User: Here are the two sequences.

Target, a DUF2147 domain-containing protein from Roseibium aquae: MPARADPVEGDWLTPAGATVRIQNCGASPCGKLVDFPPLPGNTVETQRDERHRDASKRSRKLKDLTVVWNMRRDQTRWRARVYDPRRGFSANATMTPVGQNQMKVRGCVRVVFNVCEEETWRRKK

Starting minibinder, 63 residues: DLSLEEAKWIYKNAKKQYEKVKKRIKEKGLEGEKEAKKILKEYEKFLKKLEKELKEFEKELNN

Computed backbone of the complex, before any changes:
């Protein structure tokens, strides 16, 4: 048997229909946006990051964009930064594999209070 | 320095968190406790401030 892959690695389907590929990126894992529903008039290959809060970044392609980074292990889970192109901003996240085929992803933004939303990513076949 | 979309997301989720905290306080019979009152008041103040900022964003976008 090859060495066991970390449970966080793999192709993950988000509730929005995106696929995030978490893989070894050198010093740590990272997640790349490898598939998603493009906006009308676009394909996965042509879609730009047009909703980004920073206008100077709106011309970059979404395909293969790193959307999960600064991944670091925290006991049985991972901490990371995540970027959601649908909303155009980044959040602090915890990523907790649940069984073999699910991962709870809780994204938070710190203002006066820590404000969070959680979703479940499912391992893609 | 929030964008409109970020402010909307924060308001939506902070309101959900407030309602959950309020519900738990009621379920445990803690409405009269000083710390519970303080937490709810801080949430309410934050939500009111953020609602005002969202209205100002809408005015700026119409200009």
């Amino acid at each position: 048997m090859p060495a066991r892959a970390d449970p966080v690695e793999g192709d993950w389907l988000t509730p929005a229909g995106a696929t995030v590929r978490i893989q070894n990126c050198g010093a740590s894992p990272c997640g790349k946006l490898v598939d998603f529903p493009p906006l009308p008039g676009n394909t996965v290959e042509t879609q730009r990051d047009e909703r980004h809060r920073d206008a100077s970044k709106r011309s970059r392609k979404l395909k293969d964009l790193t959307v999960v980074w600064n991944m670091r292990r925290d006991q049985t889970r991972w901490r990371a930064r995540v970027y959601d192109p649908r909303r155009g901003f980044s959040a602090n996240a915890t990523m907790t594999p649940v069984g073999q085929n699910q991962m709870k992803v809780r994204g938070c933004v710190r203002v006066v209070f820590n404000v969070c939303e959680e979703e479940t990513w499912r391992r893609k076949k | 320095d929030l964008s409109l979309e970020e402010a909307k997301w924060i308001y939506k989720n902070a309101k959900k968190q407030y309602e959950k905290v309020k519900k738990r306080i009621k379920e445990k019979g803690l409405e009269g406790e000083k710390e519970a009152k303080k937490i709810l008041k801080e949430y309410e103040k934050f939500l009111k401030k953020l609602e005002k900022e969202l209205k100002e964003f809408e005015k700026e976008l119409n200009n």

Where does the binder sit?

Expert: Its first helix lies against target strands bearing Phe89, Val109, Val115, Cys116 and Glu117, near the target's loop residues Arg53 and Arg87. Its second helix meets the target loop of Val111, Val112 and Phe113. Every structure and outcome here is computed, and none is backed by experiment. Each design modifies the best so far, the incumbent, and is compared with it.

User: What happens with arginine in place of the binder's Asn13 and tyrosine in place of Gln17?

Expert: The predicted effect is strongly negative, with no reliable binding pose. Asn13 rests against the target's Cys116 and Glu117, while Gln17 hydrogen-bonds to the target backbone at Asn114 and Cys116. Larger side chains may not fit here, though either mutation could be responsible.

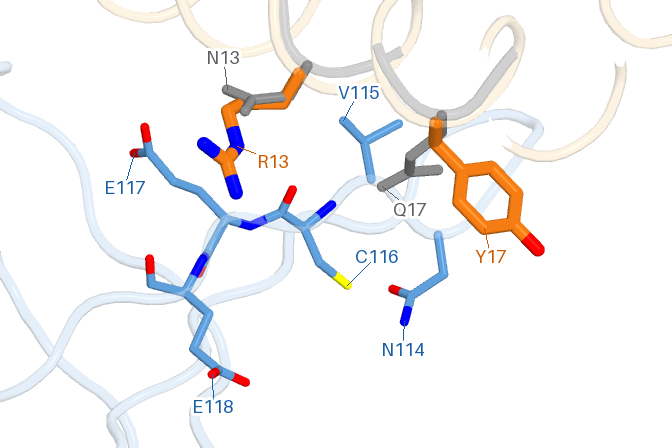
Arg13 and Tyr17 laid onto the earlier pose near target Asn114 to Glu118, with old side chains gray, new ones orange and target residues blue. Only one of the repeated predictions is pictured each time, with dashes for its possible hydrogen bonds; the discussion ignores those that don't recur across predictions.

User: And tyrosine in place of Leu2?

Expert: That is a predicted gain, and it becomes the incumbent. Leu2, in the binder's opening loop, only grazes the target's Arg53, whereas tyrosine reaches the target's Val111. Its ring plausibly covers more nonpolar surface, although the binder's Phe46 loses touch with target Val112.

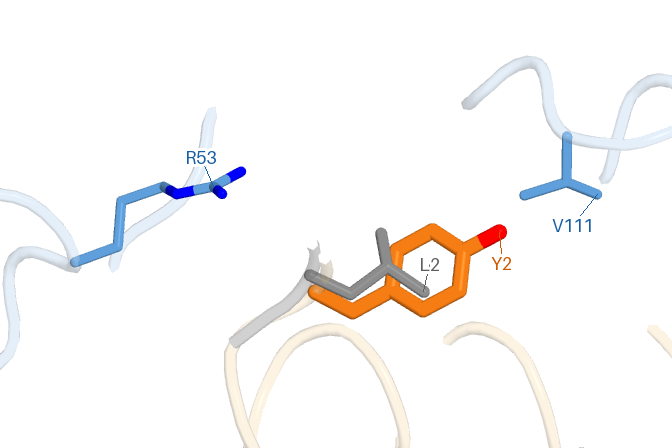
Tyrosine in place of Leu2, with target Arg53 and Val111.

User: How about tryptophan in place of Ala14?

Expert: This design ranks far worse and has no dependable pose. Ala14 points its methyl group from the first helix at the target's Val115, probably leaving too little room for an indole ring.

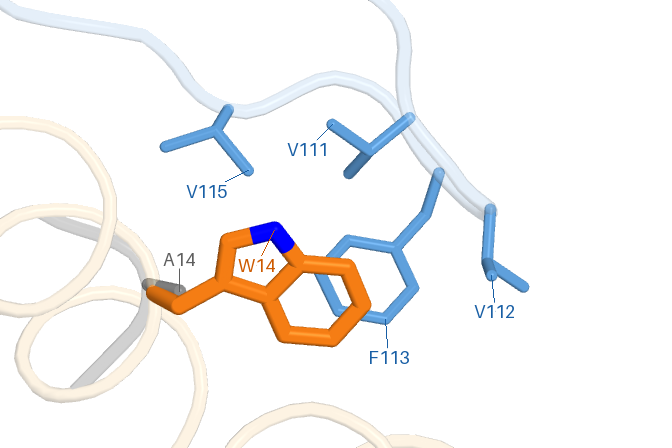
Tryptophan in place of Ala14, laid onto the earlier pose by target Val111, Val112, Phe113 and Val115.

User: What about glutamate in place of Ile10, with asparagine in place of Gln17?

Expert: A large loss is predicted, and the binder's placement becomes uncertain. Ile10 touches the target's Val111, an unwelcoming neighbor for a charge. Asparagine keeps Gln17's amide but may be too short to reach the target backbone. This design cannot separate those explanations.

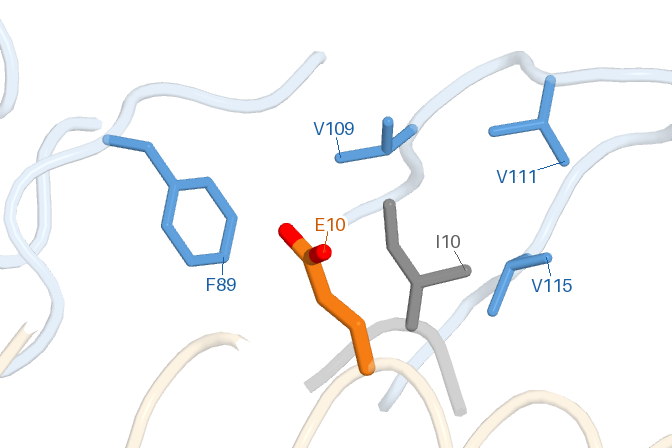
Glutamate in place of Ile10, laid onto the earlier pose by target Phe89, Val109, Val111 and Val115.

User: What does isoleucine in place of Glu6 do?

Expert: It is predicted to be highly deleterious, leaving no trustworthy pose. Glu6, early in the first helix, forms a salt bridge with the target's Arg53 and leans on its Phe89. Isoleucine could offer nonpolar contact but cannot pair with arginine, which suggests the charge matters.

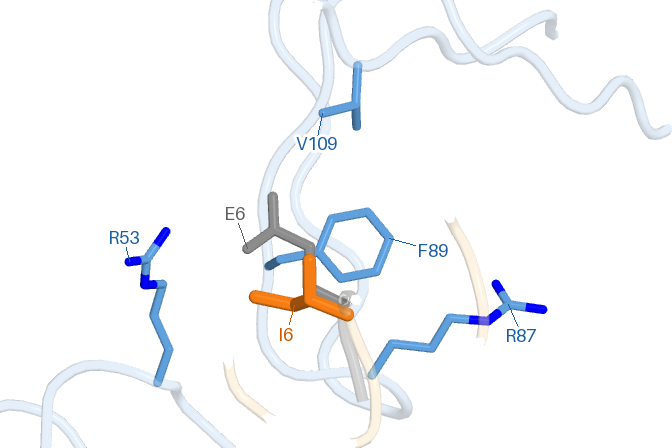
Isoleucine in place of Glu6, with target Arg53, Arg87, Phe89 and Val109.

User: Suppose we put arginine in place of Asn13 and methionine in place of Phe46.

Expert: The result is expected to be a much weaker binder, without a settled pose. In the incumbent, Asn13 touches the target's Glu117, and Phe46, on the second helix, meets target Val111 and Phe113. Arginine might seem a natural partner for Glu117, yet both designs containing it fare poorly. Neither tests it alone.

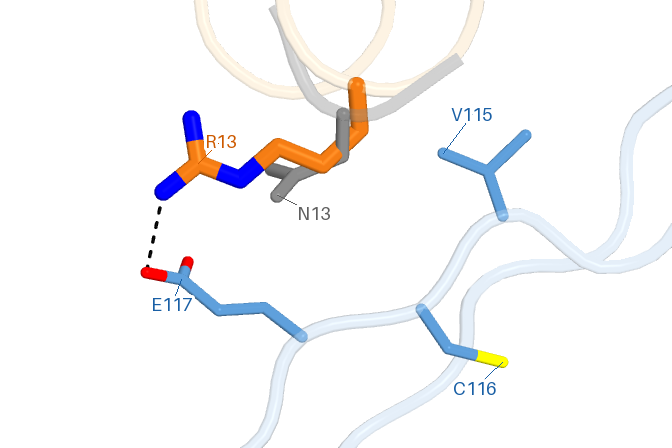
Arginine in place of Asn13, with target Val115, Cys116 and Glu117.

User: And methionine in place of Glu6, with leucine in place of Asn13?

Expert: The predicted effect is again strongly negative, and no clear pose emerges. Both polar side chains become hydrophobic, removing the charge that pairs with target Arg53 and the amide beside target Glu117. The lost salt bridge would fit the isoleucine result, but leucine may contribute too.

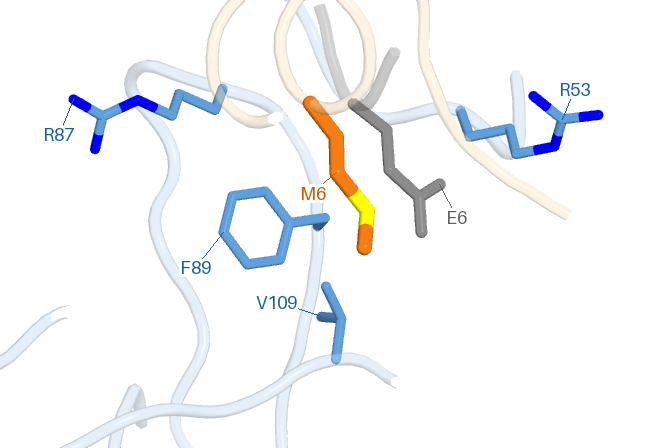
Methionine in place of Glu6, with target Arg53, Arg87, Phe89 and Val109.

User: How does leucine in place of Trp9 fare?

Expert: It ranks far worse, with no credible pose. Trp9 spreads from the first helix across the target's Arg87, Phe89, Val109, Val115, Cys116 and Glu117, and hydrogen-bonds to Glu117. Leucine has neither the broad ring nor a side-chain donor, so it likely leaves the middle of the site underfilled.

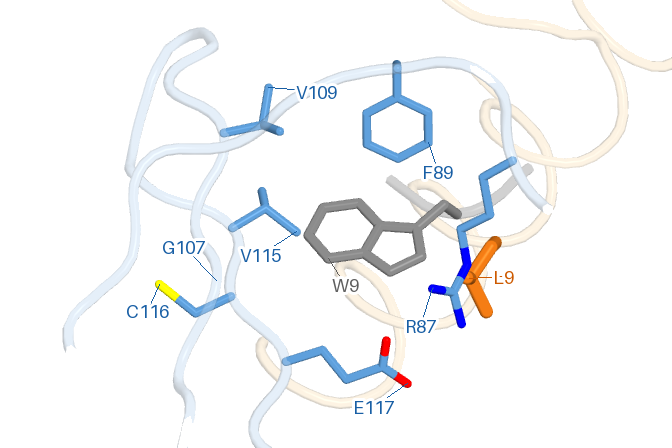
Leucine in place of Trp9, laid onto the earlier pose among target Arg87, Phe89, Gly107, Val109 and Val115 to Glu117.

User: What about leucine in place of Ile10, with arginine in place of Tyr43?

Expert: This is a predicted loss, and the binder adopts a different pose. In the incumbent, Ile10 meets target Val111 and Tyr43 meets target Phe113. Now Leu10 lies against the target's Leu13, Pro15 and Gly17, while Arg43 sits near the like-charged target Arg87. Losing the aromatic pairing may unseat the second helix, though this design alone cannot show that.

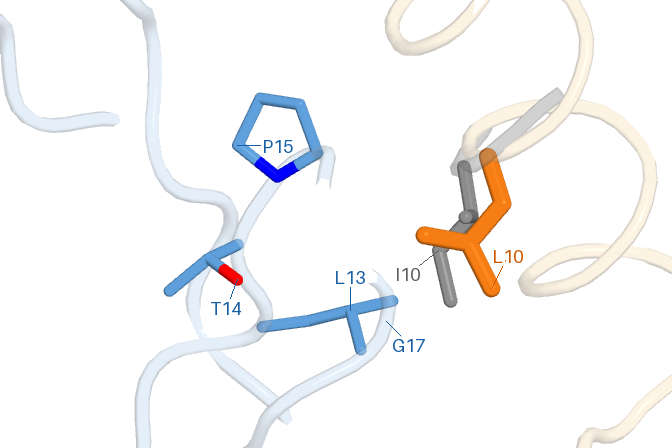
Leucine in place of Ile10, with the old binder laid onto the new pose by target Leu13, Thr14, Pro15 and Gly17.

User: And methionine in place of Asn13, with serine in place of Gln17?

Expert: That pair is predicted to be severely deleterious, and the pose is unresolved. Methionine removes the amide next to target Glu117, and serine is probably too short for Gln17's hydrogen bonds to the target backbone. Their shares of the loss are unknown.

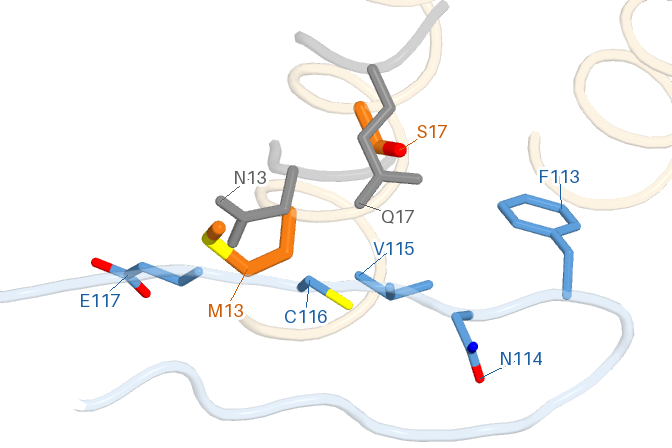
Methionine in place of Asn13 and serine in place of Gln17, with target Phe113 to Glu117.

User: What does glutamate in place of Ile10 do by itself?

Expert: It gives a large predicted loss, again without a reliable pose. This mutation therefore suffices without any change at Gln17. Replacing a hydrocarbon against target Val111 with a carboxylate likely strips water from a charge that has no partner.

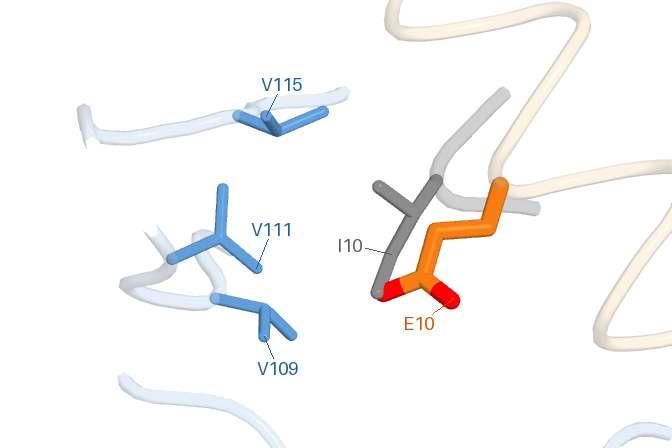
Glutamate in place of Ile10, laid onto the earlier pose near target Val109, Val111 and Val115.

User: How about serine in place of Ala14?

Expert: Small as the change is, the design ranks far worse and has no convincing pose. Serine brings a hydroxyl to where alanine touches target Val115. Taken with the tryptophan result, this suggests the position needs to be both small and nonpolar.

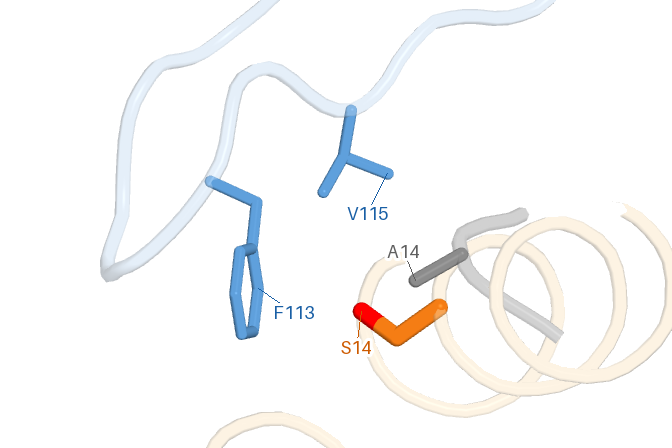
Serine in place of Ala14, with target Phe113 and Val115.

User: And leucine in place of Ile10 by itself?

Expert: The predicted effect is positive, making this the incumbent. Where isoleucine touches target Val111, leucine engages target Val109 and Val115, although the binder's Tyr2 loses its Val111 contact. Branching farther from the backbone may suit this valine patch better. The result also points to Arg43 as the liability in the earlier pair.

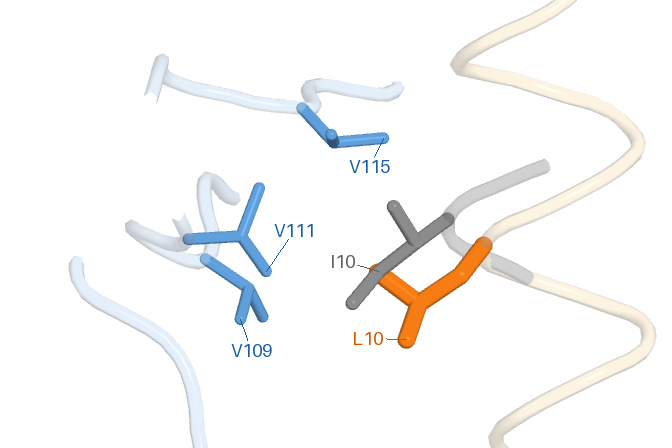
Leucine in place of Ile10, with target Val109, Val111 and Val115.

User: What about tyrosine in place of Gln17 alone?

Expert: It is expected to be a far weaker binder, with no well-defined pose. In the incumbent, Gln17 touches target Val115 and hydrogen-bonds to the backbone of target Asn114 and Cys116. Its amide can both donate and accept at the end of a flexible arm, an arrangement a rigid phenol probably cannot reproduce.

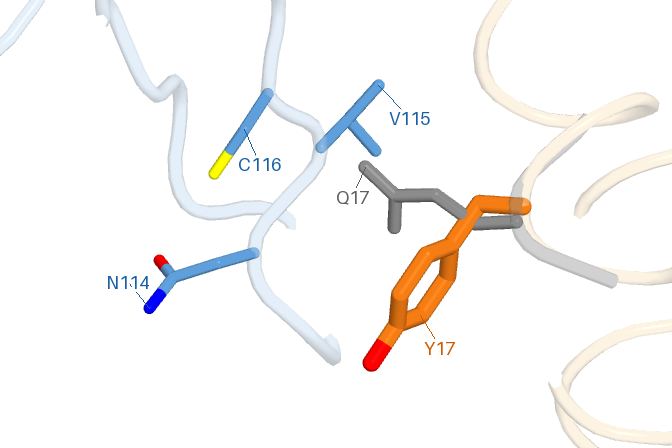
Tyrosine in place of Gln17, laid onto the earlier pose by target Asn114, Val115 and Cys116.

User: What happens with aspartate in place of Glu42 and valine in place of Phe46?

Expert: This design ranks better and takes over as the incumbent. On the second helix, Glu42 only brushes target Val112 and Phe113, whereas Asp42 rests against Val112. Val46 keeps phenylalanine's contacts with target Val111 and Phe113 and adds Val112. Elsewhere, the binder's Ser3 gains a hydrogen bond to the backbone of target Arg87, and Leu10 reaches target Val111. Smaller side chains may let the helix settle closer, but neither mutation can be credited alone.

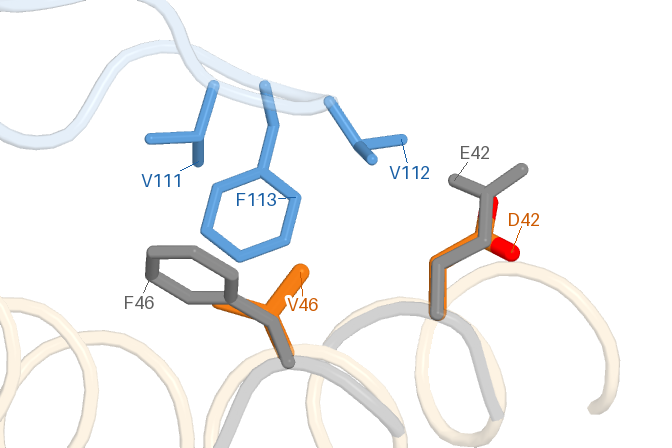
Aspartate in place of Glu42 and valine in place of Phe46, with target Val111, Val112 and Phe113.

User: And methionine in place of Glu5?

Expert: That is predicted to be neutral, so the incumbent stays. Either side chain lies against target Arg87, suggesting that charge is dispensable at this first-helix position. The binder loses Ser3's hydrogen bond and Asn13's contact with target Glu117, at no evident net cost.

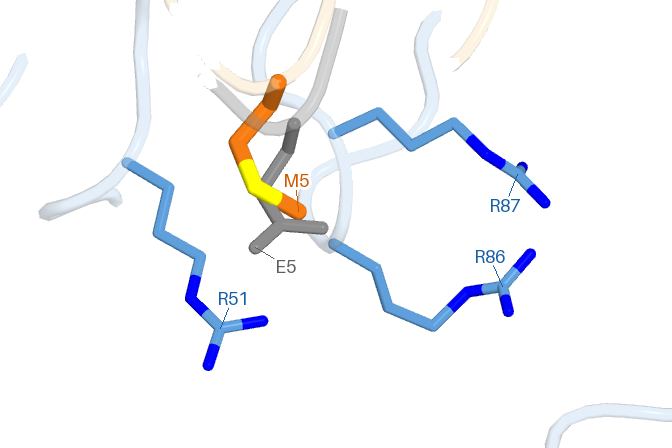
Methionine in place of Glu5, with target Arg51, Arg86 and Arg87.

User: How does leucine in place of Trp9 do on this incumbent?

Expert: The predicted loss is large here too, and the pose is again uncertain. The gains elsewhere apparently cannot replace tryptophan's broad coverage of the strands and its hydrogen bond to target Glu117.

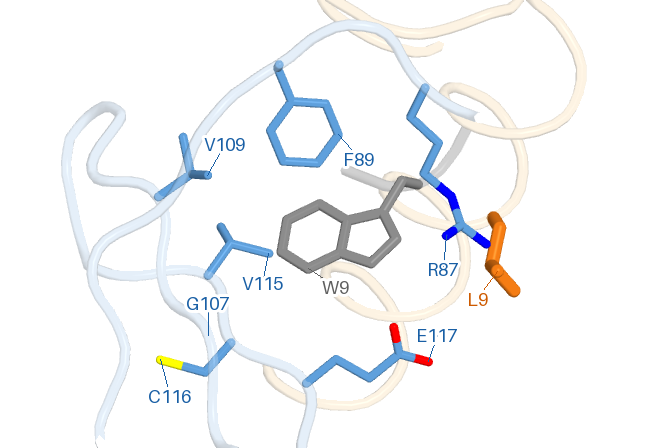
Leucine in place of Trp9, laid onto the earlier pose near target Arg87, Phe89, Gly107, Val109 and Val115 to Glu117.

User: What about methionine in place of Leu61?

Expert: It ranks about the same, and the incumbent is kept. Neither residue, near the end of the second helix, makes lasting contact with the target, so little change is unsurprising.

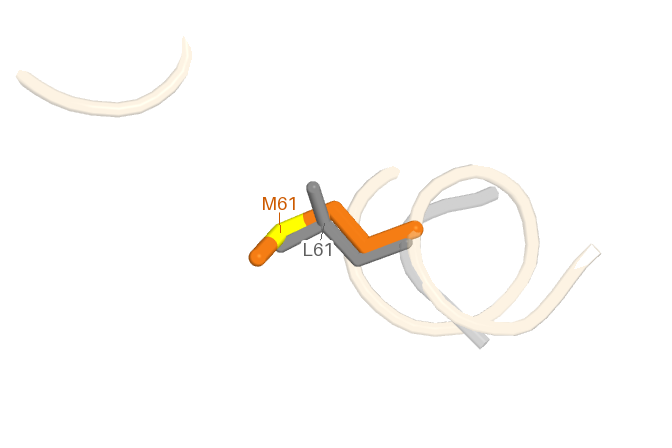
Methionine in place of Leu61, with no target residue close enough to draw.

User: Which design is best overall?

Expert: The one carrying Tyr2, Leu10, Asp42 and Val46. It ranks far better than the start, and its interface is predicted with confidence.

Its sequence: DYSLEEAKWLYKNAKKQYEKVKKRIKEKGLEGEKEAKKILKDYEKVLKKLEKELKEFEKELNN

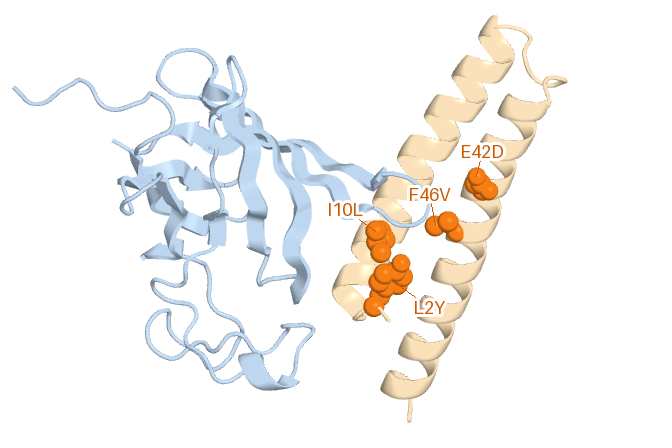
The final complex, with the target pale blue, the binder pale orange and side chains that differ from the start as orange spheres.

User: What does this target want from a binder?

Expert: The predictions favor a closely fitted nonpolar center with polar partners around it. On the binder's first helix, that means tryptophan at 9 across the strands, leucine at 10 among the target's valines, and alanine at 14 against target Val115. Around these, they favor glutamate at 6 for target Arg53 and glutamine at 17 for the target backbone. Lys12 forms a salt bridge with target Glu117 but is untested, and Asn13 seems worth keeping, though it is never changed alone.

On the second helix, they favor Tyr43 against target Phe113, with the compact Asp42 and Val46 together along that loop. Tyr2 helps when introduced, although its contact does not persist, and positions 5 and 61 tolerate methionine.

They disfavor losing the charge at 6, shrinking the ring at 9, burying a charge at 10, adding bulk or polarity at 14, replacing the amide at 17, and putting arginine at 43.